Substitutions at an antibody interface with a DUF4375 protein

The starting design was an antibody Fv modelled against a mostly helical surface of a DUF4375 domain-containing protein from Bacillales.

Target sequence, possibly one domain of the protein: MALVTMKQAEFDALSDERLGWACVESTLLGIRGKDAAAKTQVIANLNRSQQALCMFRVFYDHAKNSASEYYSWVAYLLQMPGYWAGVVGGLRFFDDQSMMQLLEETKQIIEERNSRLHIQMEAASFKDLEEDNELSHAVNRLYERFQEMVPASLKRISSFIRTNHQDFVVLEK

Starting design: VH: QITLKESGPTLVKPTQTLTLTCTFSGFDLYGAEIQVSWIRQPPGKALEWLASIYFPDRKYYNPSLKSRLTVTKDTSKNQVVLTMTNMDPVDTATYYCARMYLSKDIYWGQGTLVTVSS VL: DIQMTQSPSSLSTSVGDRVTITCRASQDVRKYLAWYQQKPGKAPKLLIYDAKNLFSGVASRFSGSGSGTDFTFTISSLQPEDVATYFCQQNRTREWTFGQGTKLEIK

Computed backbone of the complex, before any changes:
Amino acid sequence: MALVTMKQAEFDALSDERLGWACVESTLLGIRGKDAAAKTQVIANLNRSQQALCMFRVFYDHAKNSASEYYSWVAYLLQMPGYWAGVVGGLRFFDDQSMMQLLEETKQIIEERNSRLHIQMEAASFKDLEEDNELSHAVNRLYERFQEMVPASLKRISSFIRTNHQDFVVLEK
Amino acid sequence: QITLKESGPTLVKPTQTLTLTCTFSGFDLYGAEIQVSWIRQPPGKALEWLASIYFPDRKYYNPSLKSRLTVTKDTSKNQVVLTMTNMDPVDTATYYCARMYLSKDIYWGQGTLVTVSS
Amino acid sequence: DIQMTQSPSSLSTSVGDRVTITCRASQDVRKYLAWYQQKPGKAPKLLIYDAKNLFSGVASRFSGSGSGTDFTFTISSLQPEDVATYFCQQNRTREWTFGQGTKLEIK
């Protein structure tokens, strides 16, 4: 299990968002493009704090870009039970109750719609939002709440990293 | 600046397997709803979609050719690879790769002509 | 699958004329229709996306309209450099389908 090496000055100066990313960047970039089994194996070998942060970044870094990417990415996570459980588990580890509730509301909206329309989760795409006004309205409101919550979620994680840096980094003088 | 370039053999014998590589720059396959597709065009004929791969590793194939097609990616090299088995002279065409984000930003490679003959 | 039918298959007209090409989809493709220009030996060039939106860098004489199953592509005043084959493509589904093309020539 390898920790990221980082200079003390860099660690102290990074923003909430950049600190979280810097701690997992090499791991997440190293598994990009690999199959699900390989990704799962790499993440399983991390310590608990690293696992929680990796799973949060897997969710956040894709979901943050737009309402349509939030929708598409949550739909993807929902069809991947191990990934969904990992994301929820990561939020629970950081005690991020608001974001957990938001994801559960998003899940319920997507699943209820897909069941009513006999749609497989694998068919989800941004075009659903362009073709279904009711879904689009609901997703846009969920995404607005997501954006409002993000600063607190990032701060919660960066505070954890700063008080538990030994789980994430080896600091150099 | 988004670019795509197809590479591979220009001549293939009947029954052989064709492997084509799309090398791209200016984007990666990390974002949701980014799609790379393979399309071919026989001389003087219409374009025919072959296969697509998009984030994270979803793949779609032309149903009439599905048994002969495989699409994969190598994100470390910024490449998407098409494999097509049991080539026949009717498969002679220019092969293109193209990238689409949502339904808006569609960019094509220059294409590569593949001739299938004995 | 969704079939795309273009009309006409070829067209010969004069510089300065208005050109109209139509595309019909066998199923509702909403707005998800693109128009391309292709010159001999060259890759297709995107002109119009989402039925009516001009792609970046494309001349304003090109336009598109329609939704659902019936779409129209227009060149307001034909120029010599517009000699090419034009075709439509639906991308509502992940299985793309293309029109057969319309070859445009100058008289």

Every structure and outcome here reflects a computed view of the interface, and none was measured in a laboratory. Residues are numbered sequentially along each chain.

The heavy-chain loops lay against target H62, W73, Y76 and F126, with hydrogen bonds to target E69, S72 and Q79. The light-chain loops met a charged patch formed by target K127, E130 and E131. Each mutant was made from, and compared with, the best design so far, called the template.

The first mutant carried light-chain R92->Y. The arginine had formed a salt bridge with target E131 and a backbone hydrogen bond to K127. The predicted effect was to improve binding, and this mutant became the template. Tyrosine kept the backbone bond and lost the salt bridge, while heavy-chain D57 and K104 gained bridges to target K39 and E130, respectively. The benefit may have come from a shift in the wider interface.

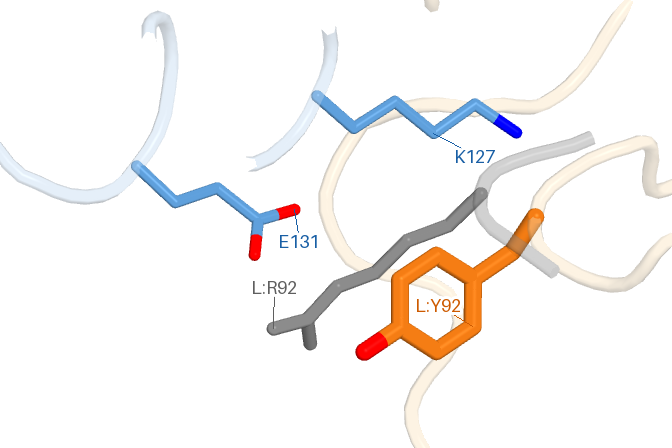
Light-chain R92->Y beside target K127 and E131, with the old side chain gray, the new one orange and the target blue. Only one of the repeated predictions is pictured each time, with dashes for its possible hydrogen bonds; only those that persist from model to model count as bonds in the text.

Heavy-chain A32->H/F55->N/D57->I replaced an alanine touching target E69, a phenylalanine against S72 and W73, and an aspartate paired with K39. The modelled complex appeared far less stable than the template's. No reliable pose emerged, though losing both aromatic packing and a salt bridge was a plausible cause.

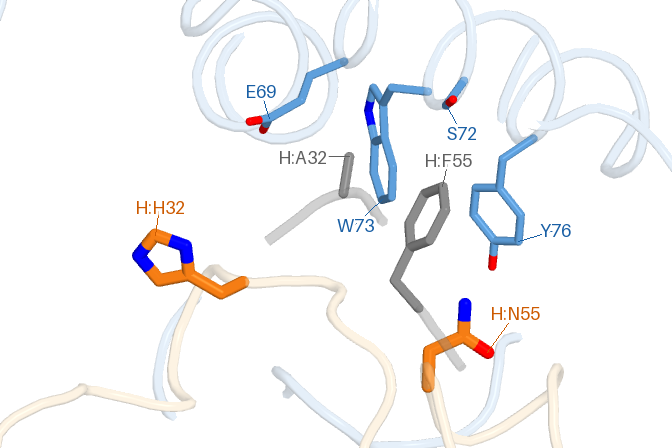
Heavy-chain A32->H/F55->N overlaid on the template's pose, near target E69, S72, W73 and Y76.

Heavy-chain A32->S/Y101->F changed two neighbours of target E69, the tyrosine having hydrogen-bonded to it. Predicted affinity fell sharply. The antibody could not be placed with confidence; the missing tyrosine hydroxyl may have mattered, but so may the serine.

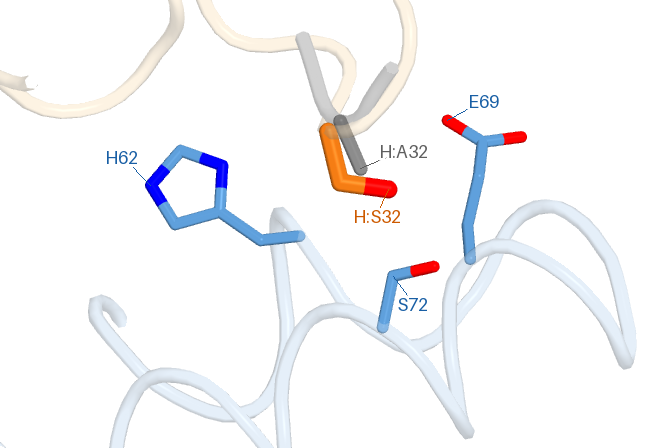
Heavy-chain A32->S near target H62, E69 and S72.

Heavy-chain S103->I came with light-chain Y92->N. The serine had grazed target F126 and K127, and the tyrosine's backbone had bonded to K127. This mutant was expected to bind much less strongly. Its pose was too uncertain to show why.

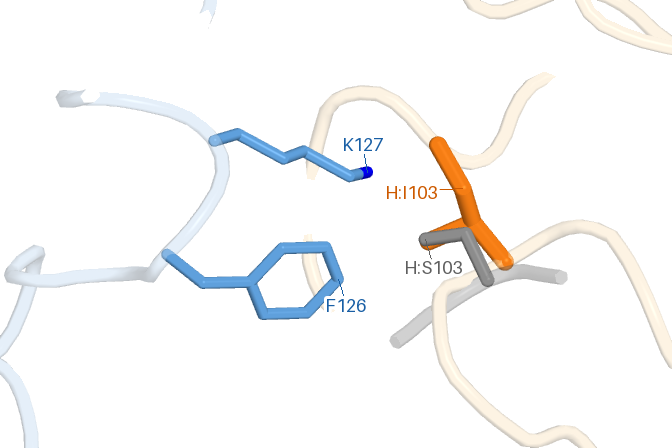
Heavy-chain S103->I beside target F126 and K127.

Heavy-chain A32->H/L102->S altered residues resting on target E69 and F126, respectively. The computed effect was a large reduction in binding. Without a dependable structure, crowding by histidine and loss of leucine's hydrophobic surface both remained possible causes.

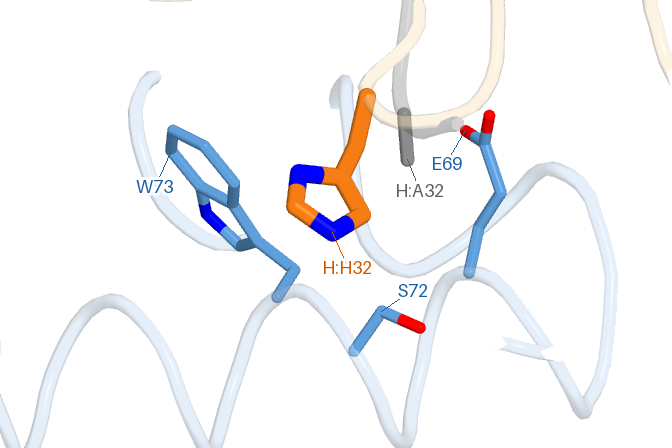
Heavy-chain A32->H near target E69, S72 and W73.

In heavy-chain E33->M/R58->Q/L102->K, the glutamate had hydrogen-bonded to target S72 and the F126 backbone, the arginine had bonded to Q79, and the leucine had touched F126. The modelled complex appeared less stable. Lysine kept the F126 contact and bonded to target S68, but methionine offered only packing and glutamine scarcely reached Q79. The lost polar contacts probably outweighed the new one.

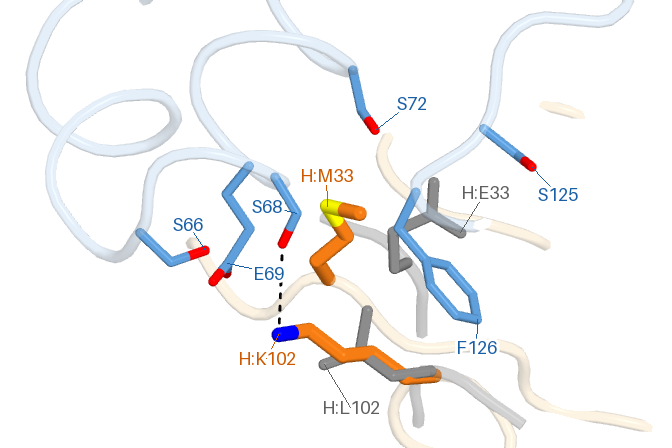
Heavy-chain E33->M/L102->K among target S68, E69, S72 and F126.

Heavy-chain P56->M was combined with light-chain R30->H/Y32->E. The proline had lain against target W73 and Y76, the arginine had paired with E131, and the tyrosine had touched K127 and bonded to E130. Predicted affinity dropped steeply. No trustworthy pose resulted, but a more negative loop was likely a poor match for the target's glutamates.

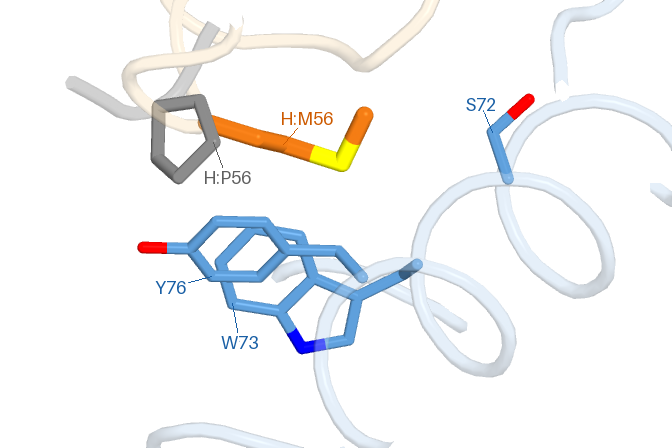
Heavy-chain P56->M near target S72, W73 and Y76.

In heavy-chain I34->L/F55->Y/L102->K, the isoleucine had made no steady contact, the phenylalanine had touched target S72 and W73, and the leucine F126. This mutant was expected to bind more strongly and became the template. Tyrosine hydrogen-bonded to target H62 while staying against W73, and lysine bonded to S68 while staying against F126. Adding polar groups without surrendering packing may have offset bonds lost elsewhere, although no substitution was tested alone.

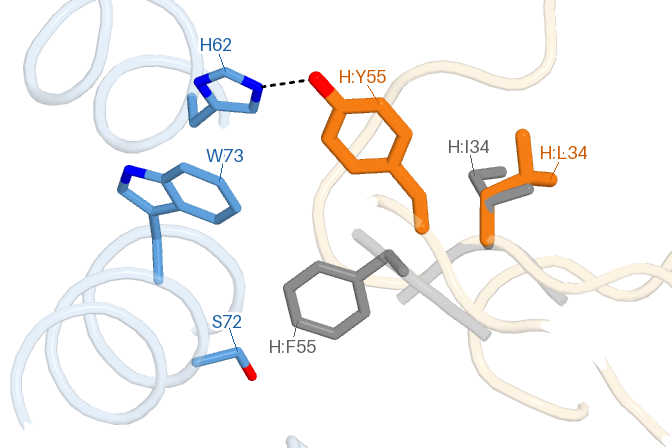
Heavy-chain I34->L/F55->Y with target H62, S72 and W73.

In heavy-chain A32->H/Y55->F/Y60->F, the alanine had sat against target S72 and W73, the first tyrosine had bonded to H62, and the second had brushed E122. The predicted effect was weaker binding. Histidine additionally reached target Y76, while phenylalanine at position 55 touched H62 without bonding to it. Extra packing apparently did not make up for the hydrogen bond.

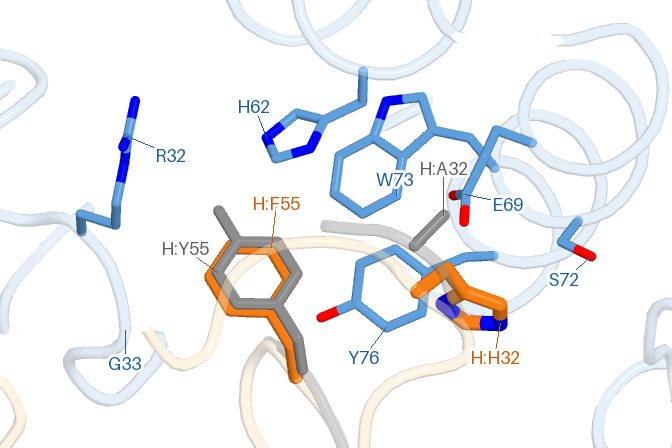
Heavy-chain A32->H/Y55->F near target H62, S72, W73 and Y76.

Heavy-chain A32->H/Y55->F/K102->E repeated two of those substitutions and replaced the lysine touching target S68 and F126. The computed complex appeared less stable than the template's. Glutamate kept both contacts but lay close to target E130. Repulsion there, and the missing bond to target H62, could each have contributed.

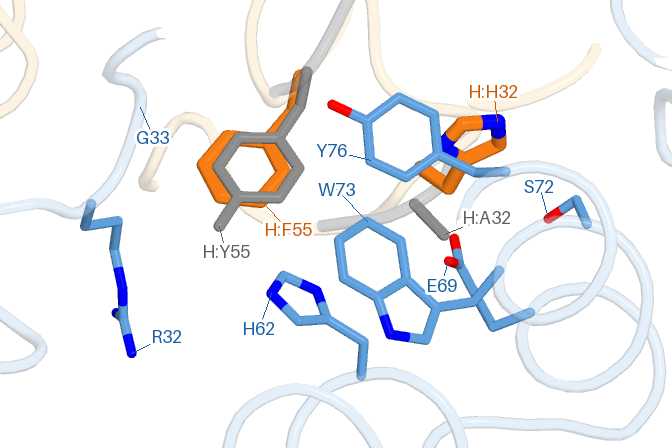
Heavy-chain A32->H/Y55->F among target R32, H62, E69 and W73.

Heavy-chain K102->S with light-chain Y92->R replaced the same lysine and the tyrosine whose backbone bonded to target K127. Predicted affinity went down greatly. Serine still touched target F126 and arginine regained its bridge to E131, but their hydrogen bonds to S68 and K127 were absent, a possible cause of the decline.

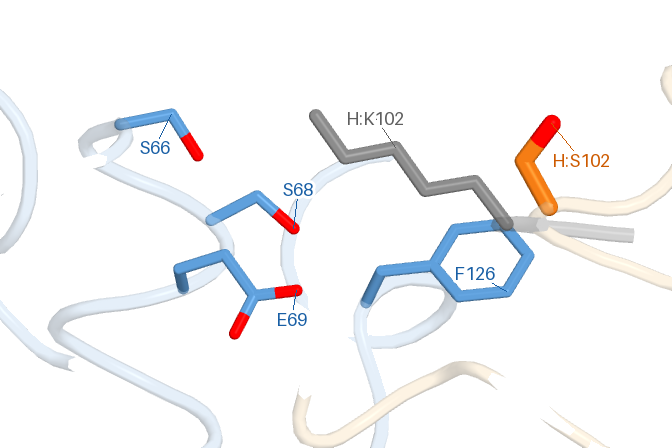
Heavy-chain K102->S near target S68, E69 and F126.

Heavy-chain Y30->W/E33->Y changed a tyrosine lying against target R32 and H62, and the glutamate bonded to S72. Binding was expected to be far weaker. The placement was unreliable, so a poor fit of the larger rings was only a conjecture.

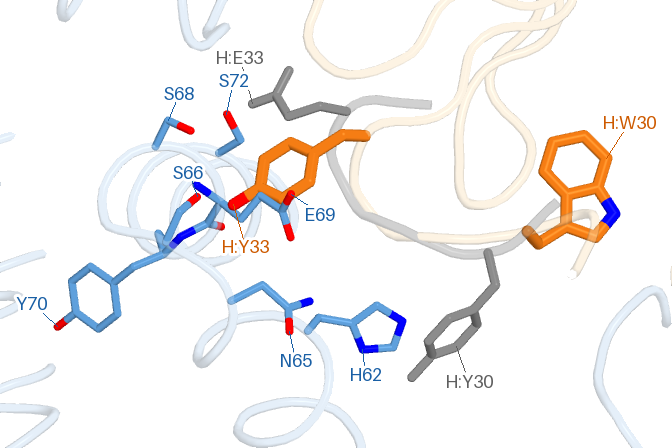
Heavy-chain Y30->W/E33->Y overlaid on the template's pose, near target H62, N65, E69 and S72.

Heavy-chain L34->V/Y55->F altered a leucine without steady target contact and the tyrosine bonded to target H62. The computed effect was to reduce binding. Phenylalanine settled against target S72 and W73 and left H62. Contacts gained elsewhere did not compensate, again suggesting a role for the hydroxyl, though valine might also have hurt.

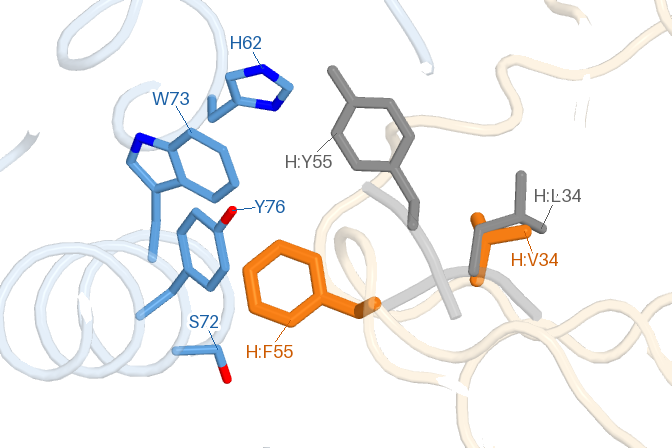
Heavy-chain L34->V/Y55->F with target H62, S72, W73 and Y76.

Light-chain Y92->P changed only the residue whose backbone bonded to target K127. The modelled complex appeared less stable. Proline merely grazed K127, and heavy-chain K104 lost its bridge to target E130. Proline's constrained backbone probably suited this loop poorly.

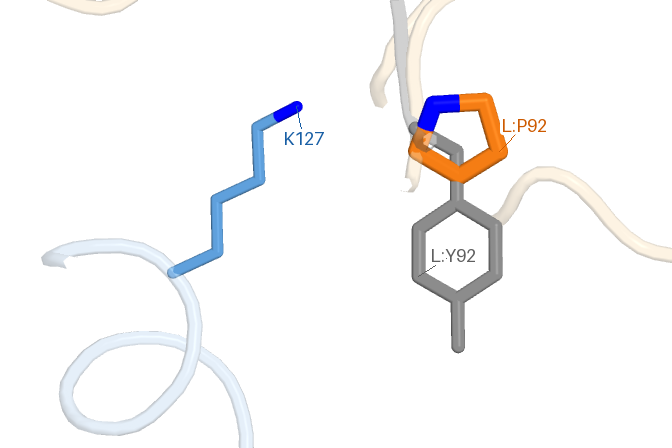
Light-chain Y92->P beside target K127.

Light-chain R30->E reversed the charge of the arginine paired with target E131. Predicted affinity plunged. No pose was dependable, but the substitution most likely turned an attraction into a repulsion.

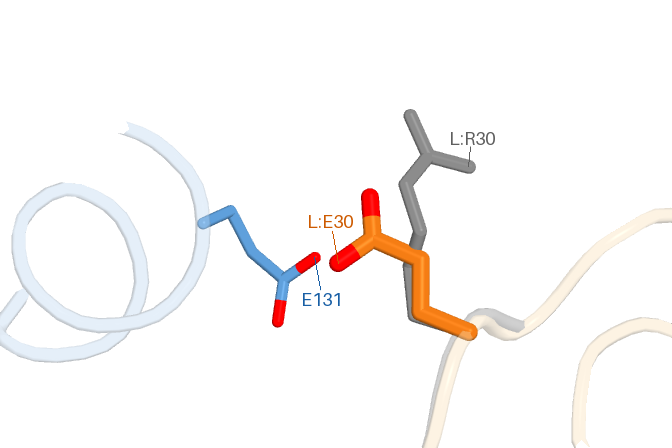
Light-chain R30->E overlaid on the template's pose, beside target E131.

Light-chain Y32->H replaced a tyrosine that had lain against target K127 and E131 and hydrogen-bonded to both E130 and E131. The mutant was expected to bind much less strongly. Histidine kept the K127 contact and the E131 bond, but lost the E130 bond and the packing against E131. It was probably too short to span the patch.

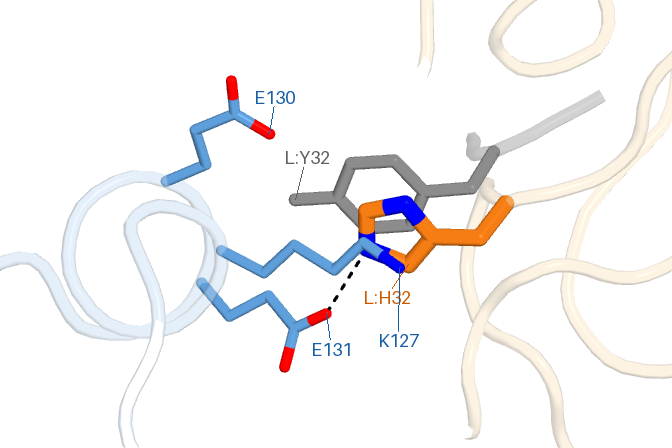
Light-chain Y32->H with target K127, E130 and E131.

In heavy-chain E33->D/Y54->D, the glutamate had bonded to target S72 and touched F126, whereas the tyrosine had no steady partner. The predicted effect was improved binding, and both substitutions were kept. Heavy-chain D33 retained the S72 bond and F126 contact, despite lying near the like charge of target E69, and heavy-chain D54 made no steady contact. These contacts did not explain the gain.

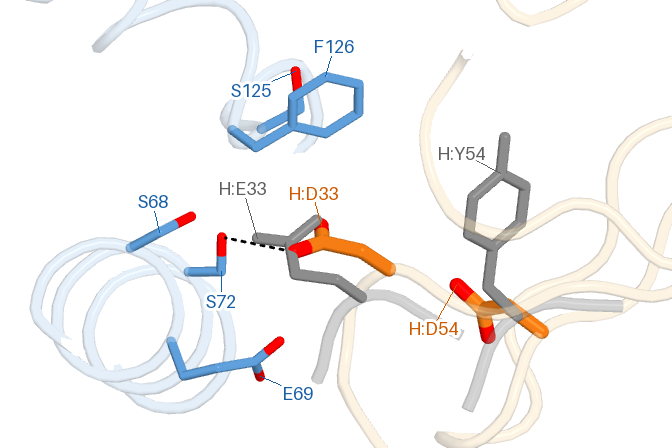
Heavy-chain E33->D/Y54->D with target E69, S72 and F126.

That mutant was the best design overall, with a confidently modelled interface and far better predicted binding than the start. It carried heavy-chain E33->D/I34->L/Y54->D/F55->Y/L102->K and light-chain R92->Y.

Final design: VH: QITLKESGPTLVKPTQTLTLTCTFSGFDLYGADLQVSWIRQPPGKALEWLASIDYPDRKYYNPSLKSRLTVTKDTSKNQVVLTMTNMDPVDTATYYCARMYKSKDIYWGQGTLVTVSS VL: DIQMTQSPSSLSTSVGDRVTITCRASQDVRKYLAWYQQKPGKAPKLLIYDAKNLFSGVASRFSGSGSGTDFTFTISSLQPEDVATYFCQQNYTREWTFGQGTKLEIK

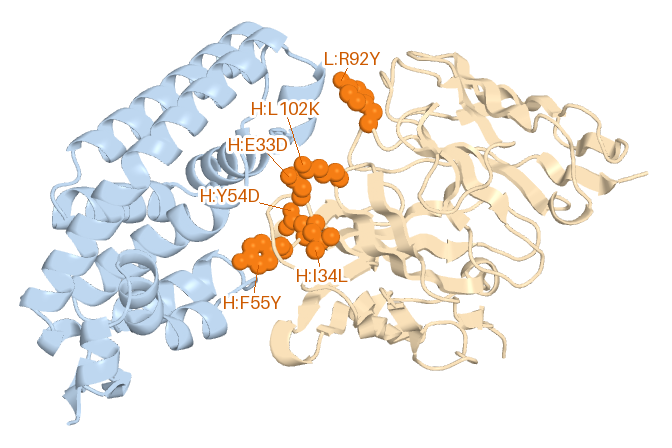
The final complex, with the target pale blue, the antibody pale orange and side chains differing from the start as orange spheres.

At target K127, E130 and E131, the predictions favored a positive side chain at light-chain 30 and tyrosines at light-chain 32 and 92, the former bonding to both glutamates and the latter holding K127 through its backbone. Single substitutions supported each of these choices. Light-chain K31 and heavy-chain K104 supplied further positive charge opposite target E130.

The heavy-chain preferences were less certain, because those substitutions came in groups. The predictions favored side chains that both packed and hydrogen-bonded: tyrosine at 55 for target H62 and W73, lysine at 102 for target S68 and F126, and an acidic residue at 33 for target S72 and F126. Alanine appeared safest at heavy-chain 32, since every mutant that replaced it fared worse. The predictions argued against adding negative charge opposite target E130 and E131, placing proline at light-chain 92, or trading the interface's hydrogen bonds for bulk alone.